Immediate-early protein ICP-18 of Frog virus 3 is the target considered here, and the chain shown may represent a single domain of it. Its binding site combines a surface of β-strands with the neighbouring N-terminal segment and loops, presenting hydrophobic patches interspersed with charged side chains and exposed backbone.

Target sequence: MRMIQAYLCDSVSGEPYTCKGDLCEIPFNRNFTIDLVNLSVSTEFQVKITMTPHHDLGTFVVEPKNVFSIKRAVKGDAAFKVERAAGWLPDTPQVLTLFVYERLNPVEWHSECMYENLETDGGTVIVPGEATGQRFGTATEVPTMFLFKRMFVVKGV

The binder is an 87-residue miniprotein with two helices, and its starting sequence is: MSPKEKRRARIDKKIKKVLAKLIVGVKKHDDASAEFGAWAKEVAKKGTGEYTKAEQKEEDRLVKKISKKRVQLHPLLRELKRLKAMR

In silico complex, binder last:
Amino acid sequence: MRMIQAYLCDSVSGEPYTCKGDLCEIPFNRNFTIDLVNLSVSTEFQVKITMTPHHDLGTFVVEPKNVFSIKRAVKGDAAFKVERAAGWLPDTPQVLTLFVYERLNPVEWHSECMYENLETDGGTVIVPGEATGQRFGTATEVPTMFLFKRMFVVKGV
Amino acid sequence: MSPKEKRRARIDKKIKKVLAKLIVGVKKHDDASAEFGAWAKEVAKKGTGEYTKAEQKEEDRLVKKISKKRVQLHPLLRELKRLKAMR
């Protein structure tokens, strides 16, 4: 059983979308979040998230016994949103890939402020949505061990 | 202990209970997924590529079980998010 779980959730309701394996059908023109849940009592996870075509959404640290709702990429302020491709039925869904690492020998465990407020340079979000206002902190660099990769195939409906 | 610290301790106790329920629920979902995987592996040994009526019915049952176990996690996730926001 994996102690870190991931959900794609509607930004307004907070409800997780039901996925069929890796396939997640998300309504068009809806902002969504990537929610990471750390079920462990002591393990801190580091999650790098990418979206095709090779957009790096950032690297996020999830403290034990915690949930972290990622509303935007580290760079930029626009929410994640699925839009219909102009003039075409899209045959190429977006793929969100999570690279999950265990953080080893953490130097500091007492700070829930492992995320400092970070004014990010504008990165192109994959699908621009409404401005989120979410701020991110800076986590201490530590050695990591790669655990697994999780993929979501995002299809508009 | 300050009133703020007492409130956070009470909320943290509730979070611990929700996480325990999530752990159980995630295992139930994983067990359902493994049951489907084992069944699908056995069916693939036939090499026919088409399901019989009985196999289609069994696939539908197993897929519905997986979906039910996943949906049962949703209220627990909602509660966890609510508690974190209150903390």
């Amino acid at each position: 059983m994996r102690m870190i779980q991931a959900y794609l959730c509607d930004s307004v309701s907070g409800e997780p979308y039901t996925c069929k394996g890796d396939l997640c059908e998300i309504p068009f023109n809806r902002n969504f979040t990537i929610d990471l849940v750390n079920l462990s009592v002591s393990t801190e996870f580091q999650v790098k998230i990418t979206m095709t075509p090779h957009h790096d959404l950032g690297t996020f640290v999830v403290e034990p016994k915690n949930v972290f709702s990622i509303k935007r990429a580290v760079k930029g302020d626009a929410a994640f949103k699925v839009e219909r491709a102009a003039g075409w039925l899209p045959d190429t869904p977006q793929v969100l890939t999570l690279f999950v690492y265990e953080r080893l020998n953490p130097v500091e465990w007492h700070s829930e402020c492992m995320y400092e407020n970070l004014e990010t340079d504008g990165g192109t979000v994959i699908v621009p949505g409404e401005a989120t206002g979410q701020r991110f902190g800076t986590a201490t660099e530590v050695p990591t061990m790669f655990l697994f990769k999780r993929m979501f195939v995002v299809k508009g409906v | 202990m300050s009133p703020k610290e007492k409130r956070r301790a009470r909320i943290d106790k509730k979070i611990k209970k929700v996480l325990a329920k999530l752990i159980v629920g995630v295992k139930k979902h994983d067990d359902a997924s493994a049951e489907f995987g084992a069944w699908a592996k056995e069916v693939a040994k036939k090499g026919t590529g088409e399901y019989t009526k009985a196999e289609q019915k069994e696939e539908d049952r197993l897929v519905k079980k997986i979906s039910k176990k996943r949906v049962q996690l949703h209220p627990l996730l909602r509660e966890l998010k609510r508690l974190k926001a209150m903390r």

All structures and all changes in binding described here are computed, and none has been checked by experiment.

In the starting model, the binder's first helix lays L19, L22, I23 and V26 across target M1, M3, Q5, L39 and K65. On the second helix, binder R70, H74 and L77 cover target Y7 and P16, while binder L80 and K84 meet target V67. Salt bridges join binder R78 to target E15 and binder K81 to target D35. Each step mutates the best design so far, called the parent, and is judged against it. Mutations always refer to the binder.

The first step combines V18->T, I23->L and A54->K, and leaves predicted binding essentially unchanged. Positions 18 and 54 make no persistent contact with the target before or after. Leucine at 23 rests on target M1, M3 and L39 just as isoleucine does, suggesting that this hydrophobic patch accepts either branching pattern. The starting design remains the parent.

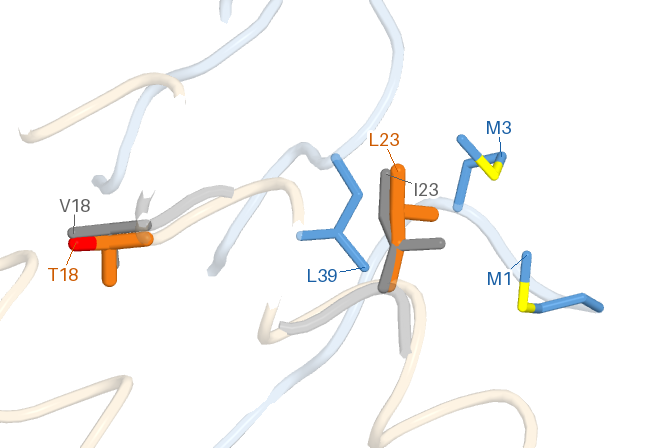
Binder mutations I23->L and V18->T with target M1, M3 and L39, showing old side chains in gray, new ones in orange and target residues in blue. Here and below, any dashes link polar atoms that lie close in one sampled model; the description keeps to bonds found in a majority of the models.

In the second step, H74->Y is predicted to be harmless but no improvement. Tyrosine keeps the histidine's contact with target P16 and adds a hydrogen bond to the backbone of target Y17. However, binder R70 loses its packing against target Y7, and binder L77 leaves target P16. The gains and losses may cancel, and the mutation is not kept.

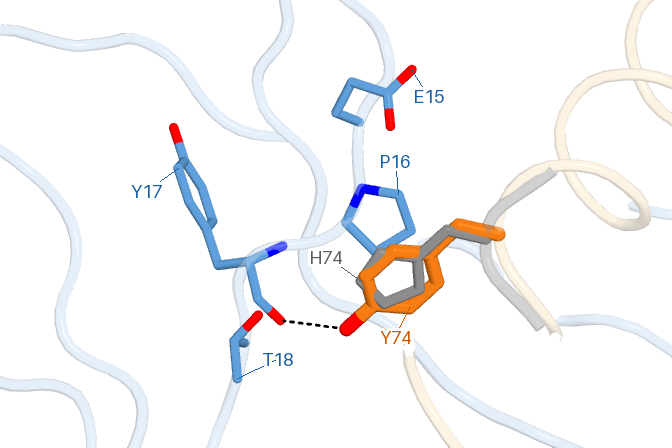
H74->Y beside target E15, P16, Y17 and T18.

F36->Y, the third step, gives a slight predicted loss. Neither ring holds a steady contact with the target from this position on the first helix. Elsewhere, binder L19 and I23 lose contact with target L39 and M3 respectively, while the second helix gains some contacts. How the added hydroxyl would cause this is unclear, and phenylalanine stays.

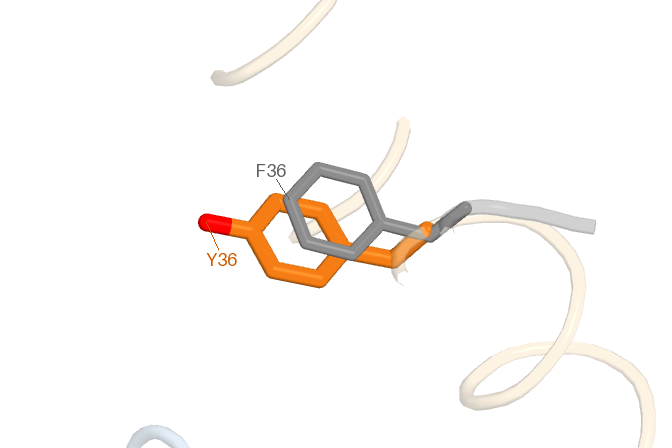
F36->Y, with no target residue near enough to be drawn.

The fourth step, L19->D, produces a large predicted loss. In the parent, leucine lies against target L39 and K65, whereas the variant cannot be placed reliably on the target. Aspartate might seem a suitable partner for lysine, but it is short and costly to strip of water, and it probably cannot replace the nonpolar surface that meets target L39. Leucine is retained.

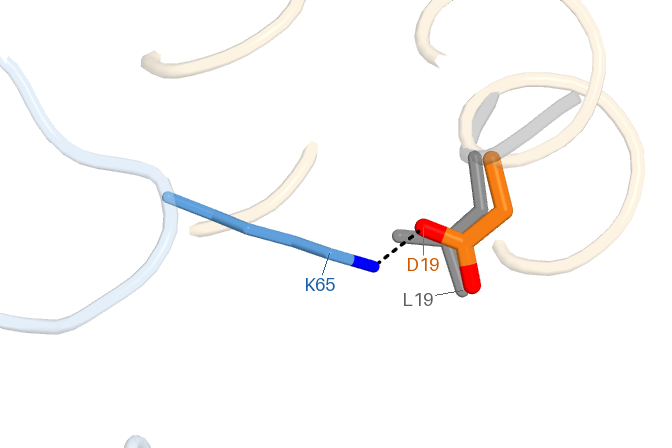
L19->D with target K65, the parent superimposed on the variant's pose.

With K81->R, the fifth step yields a far poorer predicted binder. The parent's lysine, on the second helix, forms a salt bridge with target D35, donates a hydrogen bond to the backbone of target G14 and leans on target V67. The variant has no dependable binding pose. Since arginine preserves the charge, the difficulty may lie in fitting its broader tip into this particular interface. The parent is unchanged.

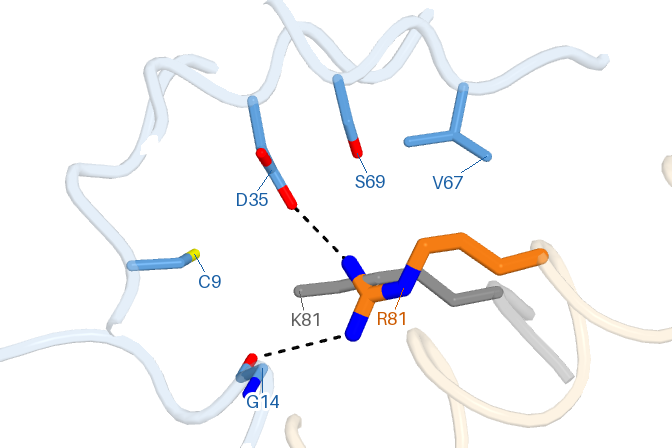
K81->R among target C9, G14, D35, V67 and S69.

The sixth step pairs V26->A with K81->R and gives a predicted gain. Alanine keeps the valine's contact with target Q5 but gives up target M1, and arginine now reproduces the lysine's interactions with target G14, D35 and V67. Binder F36 comes to rest on target K20 and G21, and binder I66 on target T18, although the salt bridge from binder R78 to target E15 is lost.

Comparison with the fifth step shows that V26->A is predicted to help when R81 is present, perhaps because a smaller side chain lets the helices settle differently. Alanine is not tested with lysine at 81, so any benefit from arginine itself is unknown. Both mutations pass into the new parent.

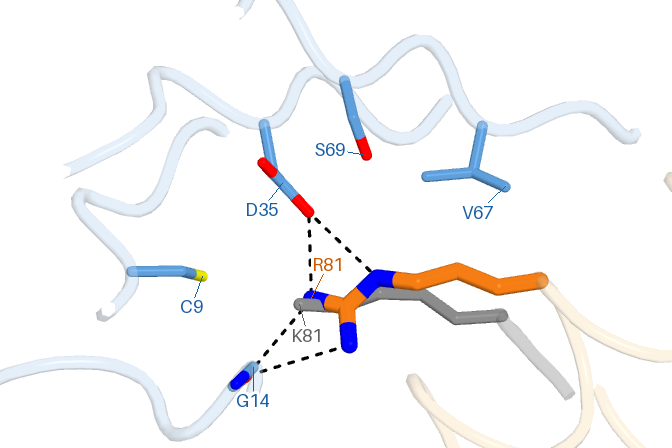
K81->R in the sixth step, with target C9, G14, D35, V67 and S69.

L19->E, in the seventh step, is predicted to be very harmful. The leucine's contacts with target L39 and K65 again give way to a complex with no well-defined arrangement. Glutamate reaches farther than aspartate yet also fares badly, which suggests that the problem is an acidic group replacing a hydrophobic one, more than side-chain length. The mutation is discarded.

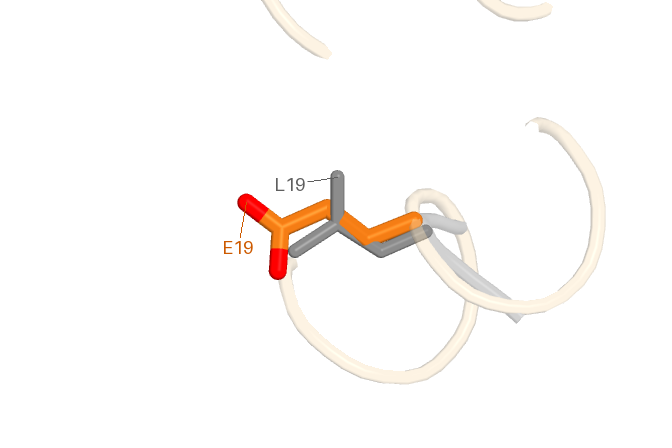
L19->E, with the parent superimposed on the variant's pose and no target residue near enough to be drawn.

The eighth step introduces I15->W and L80->Q, and the predicted loss is large. In the parent, I15 only grazes target K65, while L80 sits against target V67. The variant's pose is too uncertain to interpret. Tryptophan may crowd the edge of the interface, or glutamine may spoil a nonpolar contact, but the two effects cannot be separated. Neither mutation is kept.

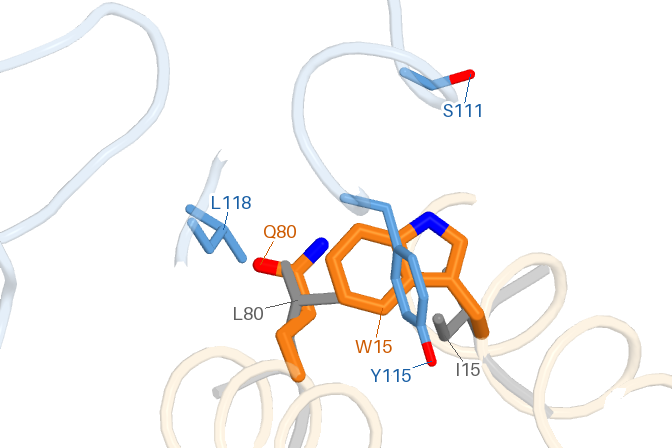
I15->W and L80->Q with target S111, Y115 and L118, the parent superimposed on the variant's pose.

The ninth step repeats F36->Y, this time for a predicted gain. Unlike in the third step, the parent's ring already lies on target K20 and G21, and tyrosine keeps both contacts. An aromatic ring suits the flat backbone of glycine and the aliphatic stem of lysine, and a hydroxyl may be comfortable at this polar margin. The only added contact is between binder R81 and target G14, so the explanation is tentative. Y36 is carried forward.

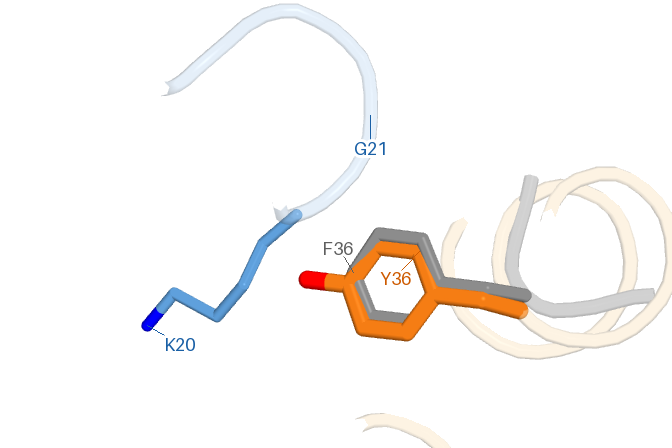
F36->Y beside target K20 and G21.

R70->H makes the tenth variant a poorer predicted binder. Arginine extends along target P16, Y17 and T18 and hydrogen-bonds to the backbone of that Y17, whereas histidine touches only target Y7 and P16. Hydrogen bonds from binder H74 and R81 to the target backbone also disappear. Reduced coverage of the loop plausibly outweighs both the relief of repulsion from target R150 and a new salt bridge between binder R8 and target E112. The parent stands.

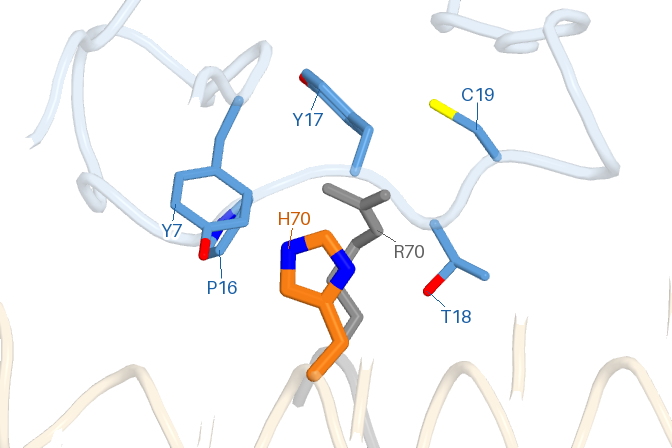
R70->H with target Y7, P16, Y17, T18 and C19.

In the eleventh step, V71->K is predicted to be helpful. Both side chains merely brush target E15 from the second helix, and no other contact changes, so the contacts do not account for the result. Longer-range attraction to the glutamate, or lysine's greater preference for helices, could contribute. K71 joins the parent.

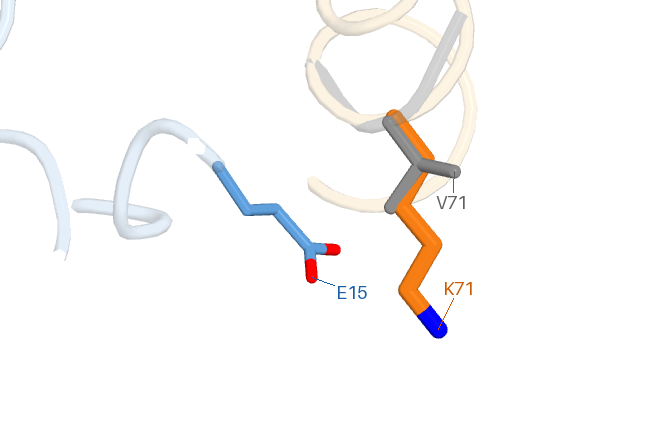
V71->K near target E15.

The twelfth step, the reversion Y36->F, is neutral for predicted binding. Phenylalanine remains on target K20 but no longer meets target G21. Together with the third and ninth steps, this suggests that the value of the hydroxyl depends on the rest of the design. The parent keeps its tyrosine.

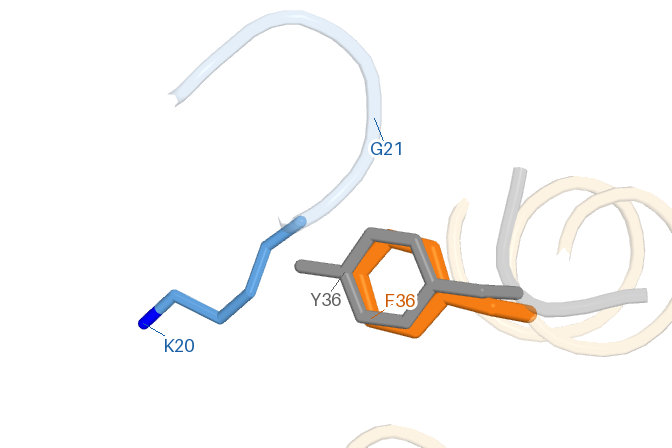
Y36->F beside target K20 and G21.

D30->I, the thirteenth step, brings a large predicted loss. The aspartate, on the first helix, makes only marginal contact with target M1 and Q5, yet its replacement leaves no trustworthy model of the complex. Such light contact does not explain the effect, although a bulky, β-branched residue might obstruct the approach of the helix. Aspartate is retained.

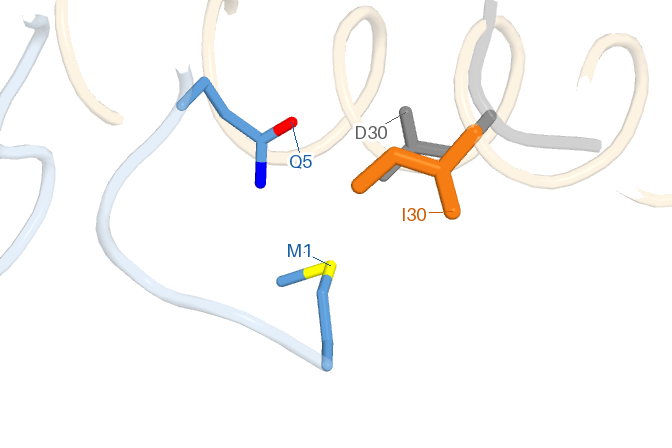
D30->I near target M1 and Q5.

Combining K27->V, R70->L and H74->A in the fourteenth step gives a better predicted binder. Valine settles against target M1, which lysine scarcely reached. Leucine covers target Y7, P16, Y17 and T18 as arginine did, giving up a backbone hydrogen bond but removing a positive charge near target R150. Alanine keeps only target P16 from the histidine's contacts along target residues 13 to 16.

Salt bridges also form from binder E59 to target K20 and from binder R78 to target E15, while binder L77 leaves target Y7 and P16. Unlike histidine at 70, leucine sheds the charge while still covering the loop, which may matter, but no single mutation can be credited. All three enter the parent.

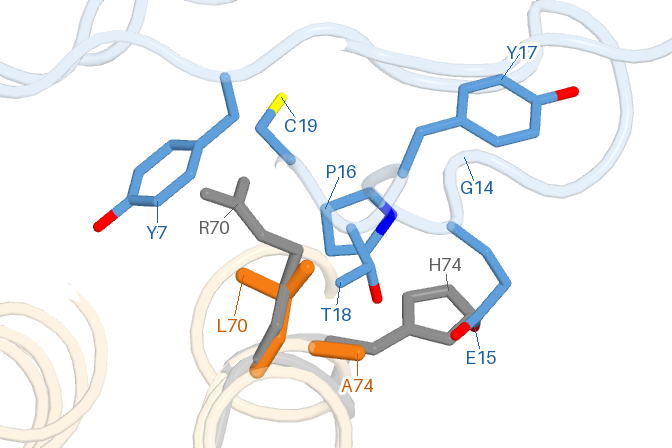
R70->L and H74->A with target Y7 and the target segment from G14 to C19.

The fifteenth step, D30->T with Y36->L, makes little difference to predicted binding. Threonine skims target M1 and Q5 as aspartate does, and leucine holds target K20 but not G21. Because threonine is also β-branched, the result with isoleucine more likely reflects size or lost polarity than branching, although the second mutation clouds the comparison. Neither is adopted.

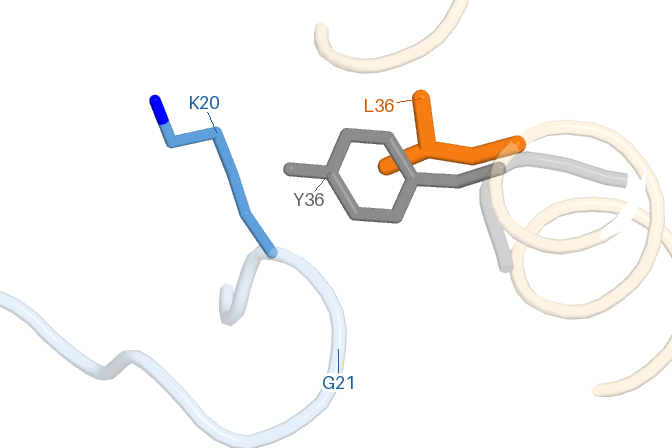
Y36->L beside target K20 and G21.

H29->M, E59->Y and A85->F, the sixteenth step, are together predicted to be harmful. Methionine loses the histidine's faint contact with target Y7, and position 85 has no lasting contact in either form. Tyrosine at 59 trades the salt bridge with target K20 for a hydrogen bond and packing, while binder S67 disengages from target T18. The lost charge pair is a plausible cause, though it is not isolated, and the mutations are dropped.

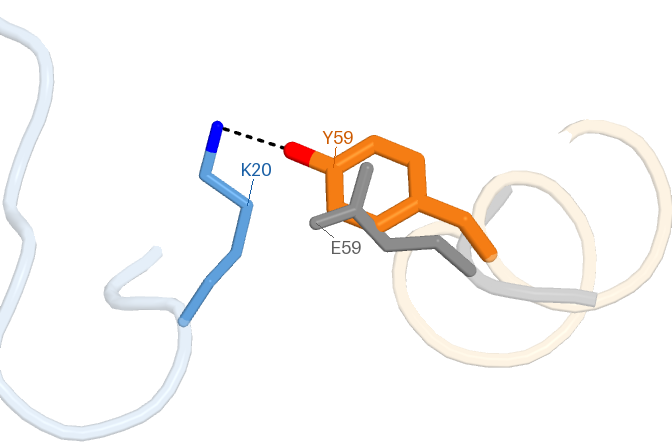
E59->Y beside target K20.

The best design overall is therefore that of the fourteenth step, a far better predicted binder than the start, with a confidently modelled interface. It carries V26->A, K27->V, F36->Y, R70->L, V71->K, H74->A and K81->R.

Final sequence: MSPKEKRRARIDKKIKKVLAKLIVGAVKHDDASAEYGAWAKEVAKKGTGEYTKAEQKEEDRLVKKISKKLKQLAPLLRELRRLKAMR

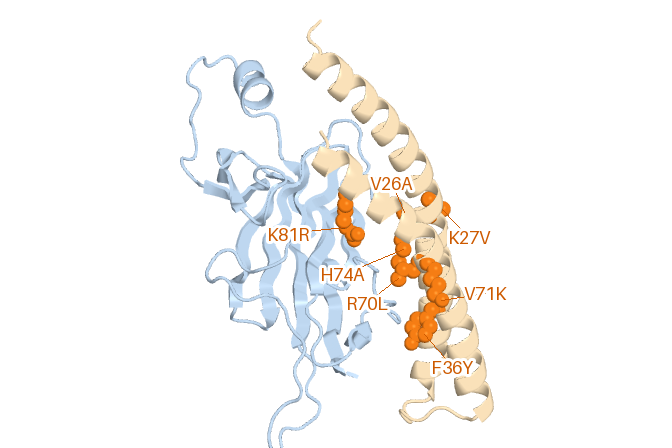
The whole final complex, with the target in pale blue, the binder in pale orange and side chains that differ from the start as orange spheres.

The predictions favor a binder that meets this target with hydrophobic side chains flanked by complementary charges. On the first helix, aliphatic residues at 19, 22, 23 and 27 cover target L39, K65 and M1. A small residue is preferred at 26, at least alongside R81, and a small polar one at 30. Position 36 rests on target K20, with tyrosine retained but phenylalanine and leucine apparently tolerated.

On the second helix, the favored arrangement places leucines at 70 and 73 and alanine at 74 over target Y7 and the adjacent loop, with binder I66 and S67 on target T18 and binder L80 and K84 on target V67. An acidic residue at 59 pairs with target K20, and basic residues at 78 and 81 pair with target E15 and D35, while lysine is preferred to valine at 71. The predictions disfavor acidic residues at 19, isoleucine at 30, histidine at 70 and arginine at 81 while valine occupies 26, as well as the combinations of W15 with Q80 and of M29, Y59 and F85.